# Fitting a minibinder to the strands of a staphylococcal hydrolase

Let us begin with a proline. It sits in a loop of our target, a metal-dependent hydrolase from Staphylococcus shinii, with hydrophobic strands on one side and acidic residues on the other.

Here is the target: MNYLSEIGVIEKEVLENNSTINIKDVSIEWVQLAEEIAFGFYIIANTQRILIIPDEIKNYKPSQKVKEVDVAILPFGSNEVNPVTHERILEAGILDGLGETRFDESVALAREINAKHTYFTHIEATESLNKSQLMMLEQQLKQSGLDATIAYDGLIIQI

And here is our starting minibinder, 63 residues long: MSKLTIIIDDNVKDADGVVIERMIKFKIDDDDDDDDDDSSEVIVRITKSDKDGKYKIQIEIKN

The predicted pose of the binder on its target:
Amino acid sequence: MNYLSEIGVIEKEVLENNSTINIKDVSIEWVQLAEEIAFGFYIIANTQRILIIPDEIKNYKPSQKVKEVDVAILPFGSNEVNPVTHERILEAGILDGLGETRFDESVALAREINAKHTYFTHIEATESLNKSQLMMLEQQLKQSGLDATIAYDGLIIQI
Amino acid sequence: MSKLTIIIDDNVKDADGVVIERMIKFKIDDDDDDDDDDSSEVIVRITKSDKDGKYKIQIEIKN
Repeated sequence: MNYLSEIGVIEKEVLENNSTINIKDVSIEWVQLAEEIAFGFYIIANTQRILIIPDEIKNYKPSQKVKEVDVAILPFGSNEVNPVTHERILEAGILDGLGETRFDESVALAREINAKHTYFTHIEATESLNKSQLMMLEQQLKQSGLDATIAYDGLIIQI
Repeated sequence: MSKLTIIIDDNVKDADGVVIERMIKFKIDDDDDDDDDDSSEVIVRITKSDKDGKYKIQIEIKN
């Protein structure tokens, strides 16, 4: 059920201003995104730098602080056109009209951050991309200089 | 030196059946001791209200 009385619960508004959680050798810092209520996380653990942006990347401009992190975890986003077969999936312009992250926007952000490795998560377009197509897409990204994994299931990373 | 495990799940249900849109768990263990009793966790739960479509972000810290 609910164990919040044993464990501190911190709401976003309390943590908005330069909040950092330090536990043992790990620091977790909130990173403000373009949307006022949207945050990412910048983590330092074992000398590795990790950036996690779970969603809401549209119009985010990464600061120098988060460039060239060891690991970036970004949302996969959505596609109006299948990026492998080039078949149309959704009406042109619909993602921008809804304010949804496009896959090409997430890739552009990934290139701007230029992490040593990037994971794309939260893939909701699975019905438009099968596993074989996702693997081809990973290879295309790698060949173009973006070393990336597309996580179609839950993601577990050990640092 | 600590081990950091990052777990990211989507559309999970909590014990009350509430759908959590995204859950990010940071599990921090003292790796010099394989005893899980020393683990600390930071759990971020992002849920979306059906009524107004706003996101609620809850952060749980377990020391």

All structures and binding outcomes here are computed; none has been measured.

That proline is target P54. The binder's first strand pairs, backbone to backbone, with target L155, I157 and I159, while its other strands cover target I28, W30 and F41. Each step mutates the best binder so far, the incumbent.

## 1. R22->A

We look first at R22->A, and the prediction is reduced binding. In the binder's second strand, the arginine lies against target P54 and H122 and hydrogen-bonds to both. Alanine cannot make those bonds, which may matter in this starting design, but the variant has no reliable pose to inspect.

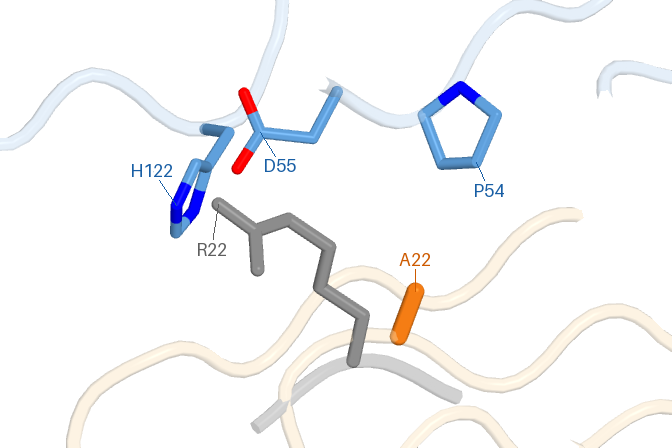
R22->A is overlaid on the earlier pose, with the old side chain gray, the new one orange, and target P54, D55 and H122 blue. In every panel, a dashed line is a polar contact in that particular model; a bond that most other predictions lack is treated as absent in the text.

## 2. L4->F

The L4->F variant is predicted to engage the target less strongly than the incumbent does. This first-strand leucine nestles among target V26, A45 and I159. An aromatic ring may be too bulky there, though the variant cannot be placed with confidence.

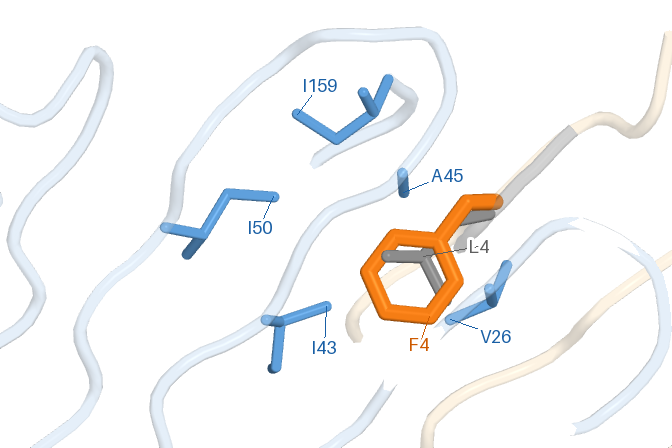
L4->F is shown with target V26, I43, A45, I50 and I159.

## 3. L4->I

With L4->I, predicted affinity slips, and again no dependable pose emerges. Isoleucine matches leucine in size but branches closer to the backbone, so shape seems to count as well as hydrophobicity.

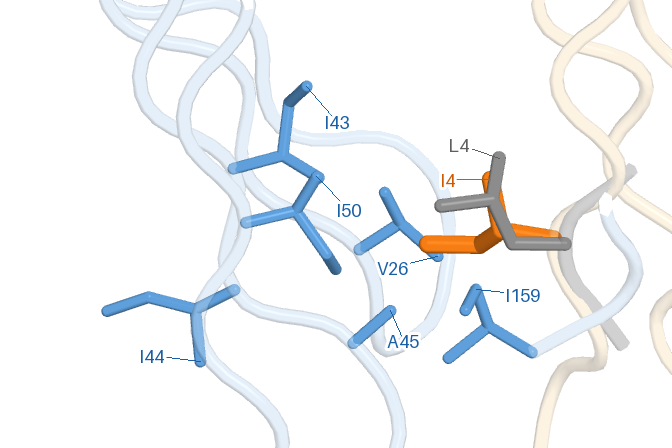
L4->I is overlaid on the earlier pose near target V26, A45 and I159.

## 4. I46->K

Next comes I46->K, and the prediction is greatly enhanced binding. The third-strand isoleucine rests on target P54, whereas lysine reaches target D55 to form a salt bridge. Binder V44 and I57 also gain contact with target F39, while binder R22 leaves the proline. A positive charge plausibly suits this acidic loop, and we carry the mutation forward.

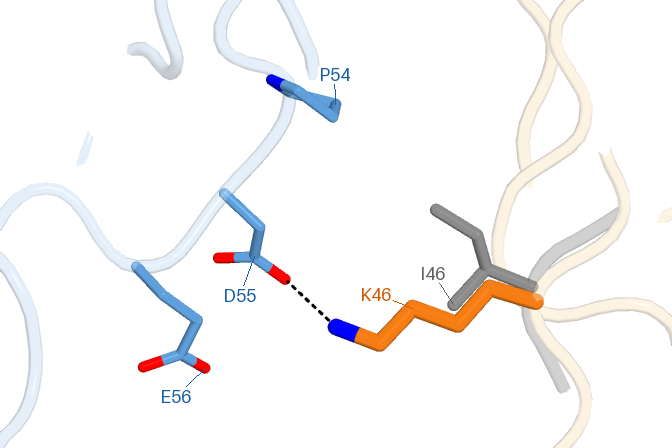
I46->K is shown with target P54, D55 and E56.

## 5. L4->E

The L4->E variant is modelled to engage far less strongly than the new incumbent. We have no trustworthy pose, but burying a carboxylate where leucine meets target A45 and I159 is likely to be costly.

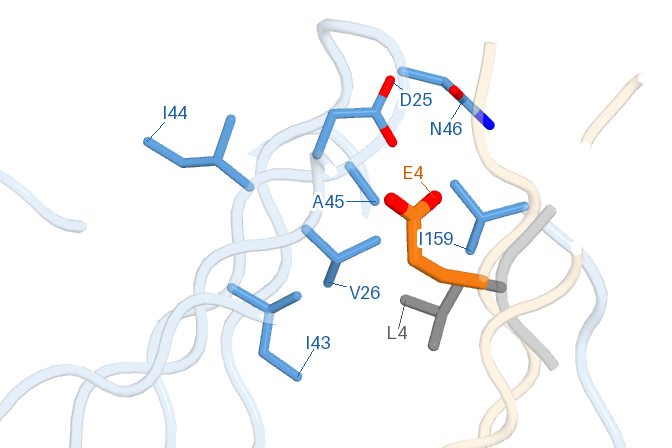
L4->E is overlaid on the earlier pose near target V26, A45 and I159.

## 6. S2->V/D10->Y/V12->F

With S2->V/D10->Y/V12->F, all in the first strand, predicted affinity climbs. Valine trades serine's hydrogen bonds to target D25 for packing against target K24 and V26. Tyrosine gives up aspartate's hydrogen bond to target H122, stays against that ring, and bonds to target T121 and the P54 backbone. Position 12 makes no lasting contact either way.

Meanwhile, binder K46 loses its bridge to target D55, and both it and binder R22 now pair with target E56. We keep all three mutations, unable to credit any one alone.

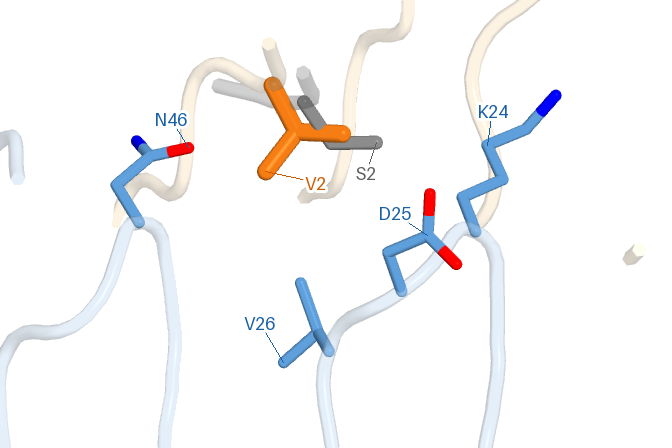
S2->V is shown with target K24, D25, V26 and N46.

## 7. F26->M

For F26->M, the prediction is essentially unchanged binding. The second-strand phenylalanine touches target I28, F41, I43 and I52, of which methionine keeps I28 and I43. A flexible hydrophobic chain apparently suffices, but the incumbent stays.

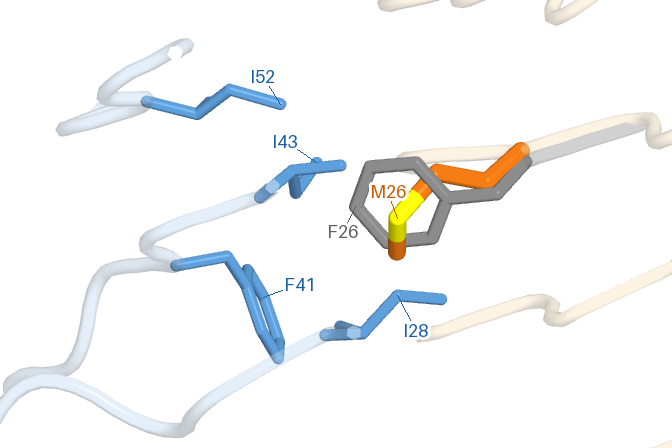
F26->M is shown with target I28, F41, I43 and I52.

## 8. K62->M

The K62->M variant is expected to engage about as strongly as the incumbent, which remains. This fourth-strand position loses its contact with target I7, and binder I59 loses a backbone bond to target I10. Either these are dispensable, or a new hydrogen bond from binder N11 to target H122 compensates.

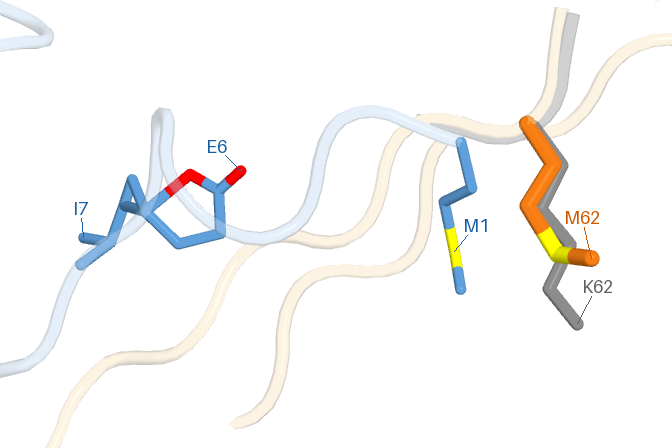
K62->M is shown with target M1, E6 and I7.

## 9. F26->L/Y55->F

With F26->L/Y55->F, predicted affinity is preserved. Leucine, like methionine, holds target I28 and I43 while releasing F41 and I52. In the fourth strand, binder position 55 still meets target I37 without its hydroxyl. Both positions seem to tolerate hydrophobic substitutes, though neither mutation is kept.

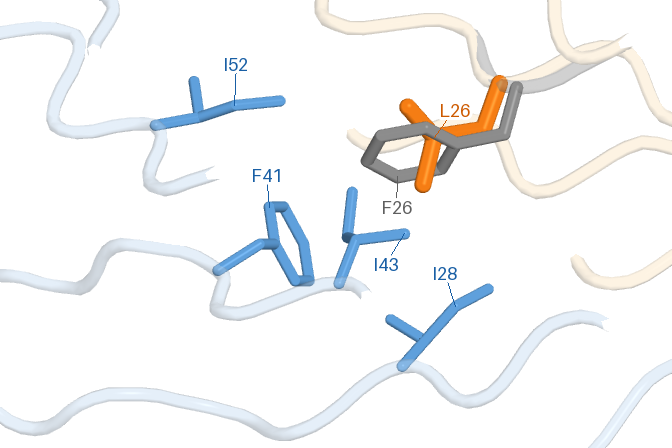
F26->L is shown with target I28, F41, I43 and I52.

## 10. L4->F/I6->L/I8->R

Now take L4->F/I6->L/I8->R: the prediction is sharply reduced binding. The first strand slides, so binder position 4 pairs with target I157 instead of I159, and position 6 moves from target I52 to P54. At position 8, isoleucine's packing against target I73 and L155 gives way to an arginine grazing target H122. Added bulk and charge probably disturb the strand's register, but we cannot separate their effects.

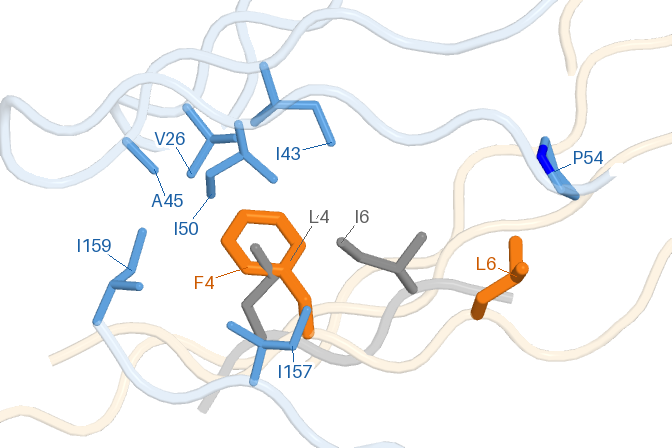
L4->F/I6->L is shown near target A45, P54, I157 and I159, with the old binder overlaid on the new pose.

## 11. E21->M/S40->N

The E21->M/S40->N variant is predicted to engage less strongly than the incumbent. Position 21 has no persistent contact before or after, while position 40, in the third strand, shifts from target K24 to I23. Salt bridges from binder R22 to target E56 and from binder D38 to target K24 disappear, so the cost may be indirect.

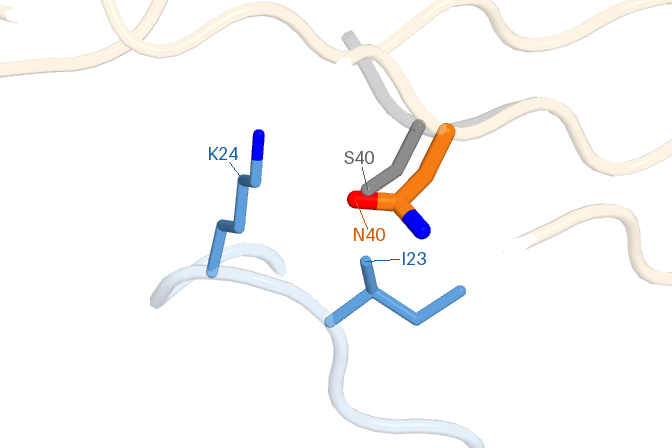
S40->N is shown with target I23 and K24.

## 12. I24->V/D38->P/I59->V

With I24->V/D38->P/I59->V, computed affinity holds, and the incumbent stays. Valine at 24 still reaches target F41 and P54. Valine at 59 keeps target I10 and W30 but loses L15. In the binder's loop, proline replaces the salt bridge to target K24 with a backbone hydrogen bond. Most of the packing survives, which may explain the tolerance.

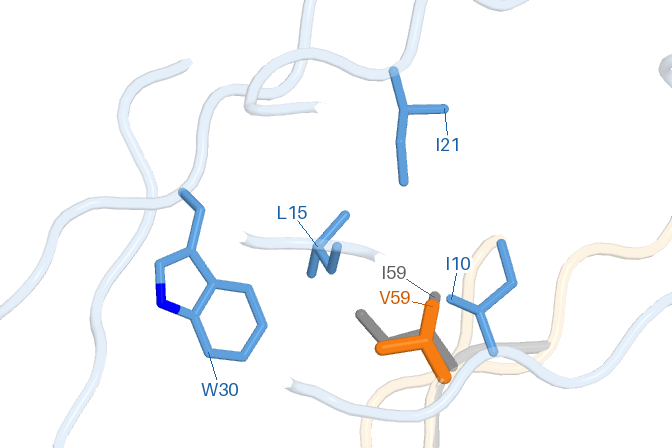
I59->V is shown with target I10, L15, I21 and W30.

## 13. I7->F/R22->A/D30->A

For I7->F/R22->A/D30->A, the prediction is no real change, so we keep the incumbent. Phenylalanine takes over isoleucine's contact with target I156, alanine at 30 only brushes target K24 where aspartate leans on it, and alanine at 22 gives up target P54 and E56. Recall that R22->A alone is unfavorable in step 1. Perhaps binder Y10 and K46 now secure this region, although the accompanying mutations could also compensate.

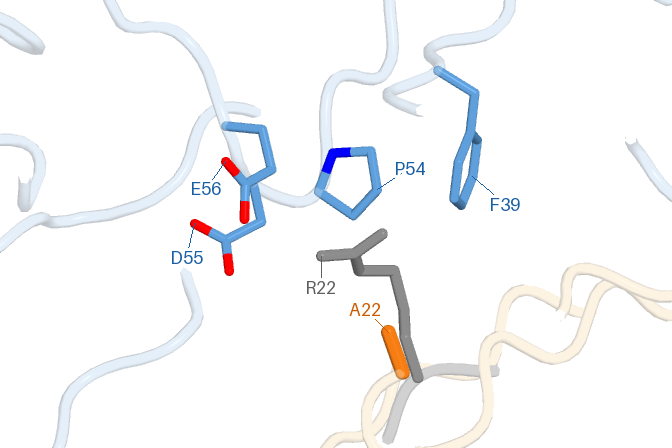
R22->A is shown with target F39, P54, D55 and E56.

## 14. K3->H/K46->I/I59->L

The K3->H/K46->I/I59->L variant is modelled to engage far less strongly than the incumbent. Position 3 hardly meets the target either way. Restoring isoleucine at 46 exchanges the salt bridge with target E56 for contact with P54, and leucine at 59 leaves target L15 and W30 for I21. Step 4 makes the loss of binder K46 our leading suspect, but the leucine may contribute.

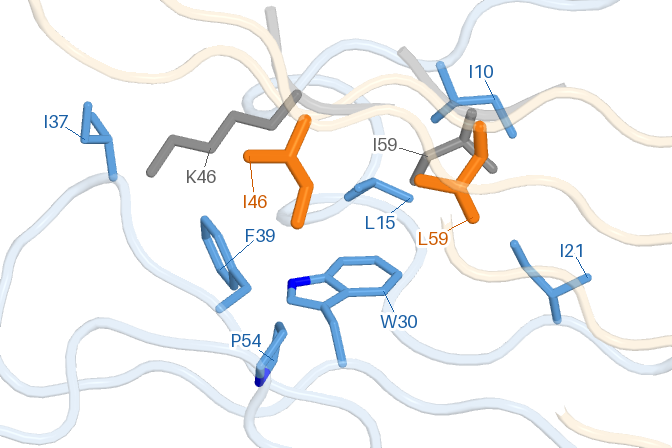
K46->I/I59->L is shown with target L15, I21, W30, F39 and P54.

## 15. E60->R

With E60->R, predicted affinity stays level, and the incumbent stands. The fourth-strand glutamate lies against target I7, while arginine finds no regular partner. As in step 8, binder N11 gains a hydrogen bond to target H122, and contact with target I7 looks expendable.

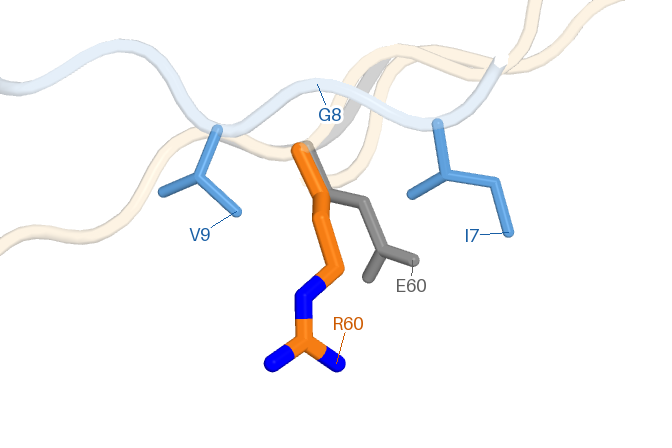
E60->R is shown with target I7, G8 and V9.

## 16. R22->N/D29->K

We turn to R22->N/D29->K, and the prediction is enhanced binding. Asparagine surrenders the salt bridge to target E56 and only skims target F39, P54 and D55. Position 29, also in the second strand, has no stable contact in either form. The contacts do not explain the gain, but both mutations go forward.

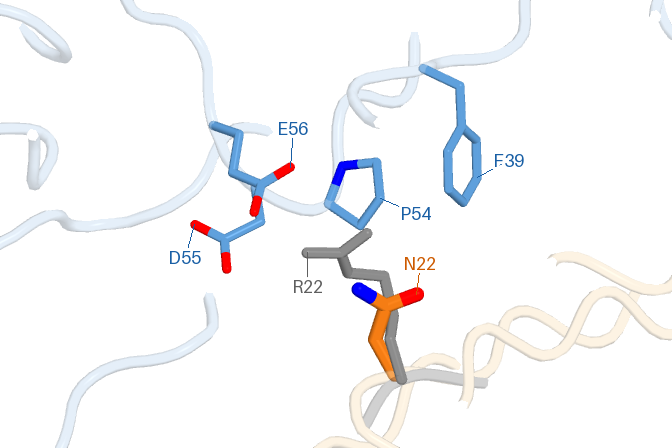
R22->N is shown with target F39, P54, D55 and E56.

## 17. I24->V/K25->I/Q58->T

The I24->V/K25->I/Q58->T variant is predicted to engage far less strongly than the incumbent, and it sits differently. Valine at 24 keeps target F41 but loses P54, and position 25, previously free, grazes target I7. Position 58 moves from near target L4 to pair with target L155 and I157, the first strand's usual partners. Since I24->V is tolerated in step 12, suspicion falls on the other mutations, whose branched side chains may encourage a rival strand pairing.

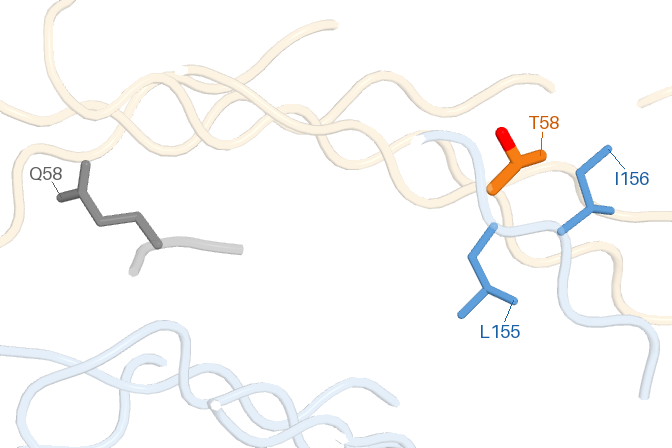
Q58->T is shown near target L155 and I156, with the old binder overlaid on the new pose.

## What this target wants

Our best design comes from step 16. It carries S2->V/D10->Y/V12->F/R22->N/D29->K/I46->K and is predicted to bind far better than the start, with a confidently modelled interface.

Here is its sequence: MVKLTIIIDYNFKDADGVVIENMIKFKIKDDDDDDDDDSSEVIVRKTKSDKDGKYKIQIEIKN

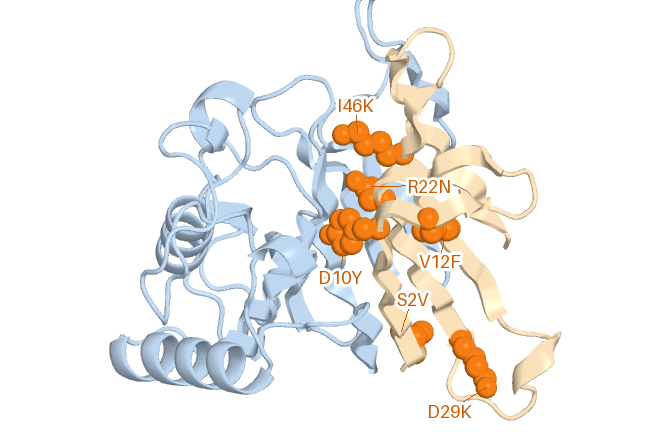
The final complex shows the target in pale blue, the binder in pale orange, and side chains that differ from the start as orange spheres.

The predictions favor a first strand paired in register with the target's last strand, with leucine at binder position 4 and the isoleucines at 6 and 8 retained. They also favor hydrophobic cover over target I28, W30 and F41. There is some freedom here: position 26 accepts methionine or leucine, and 24 and 59 accept valine in one combination.

Beside our proline, the clearest preference is lysine at binder position 46, facing target D55 and E56. Binder V2, Y10 and N22 belong to favorable combinations, though none is tested alone, while 60 and 62 each tolerate a substitution.

The predictions argue against aromatic, beta-branched or acidic residues at position 4, against returning 46 to isoleucine, and against combinations that slide or replace the strand pairing.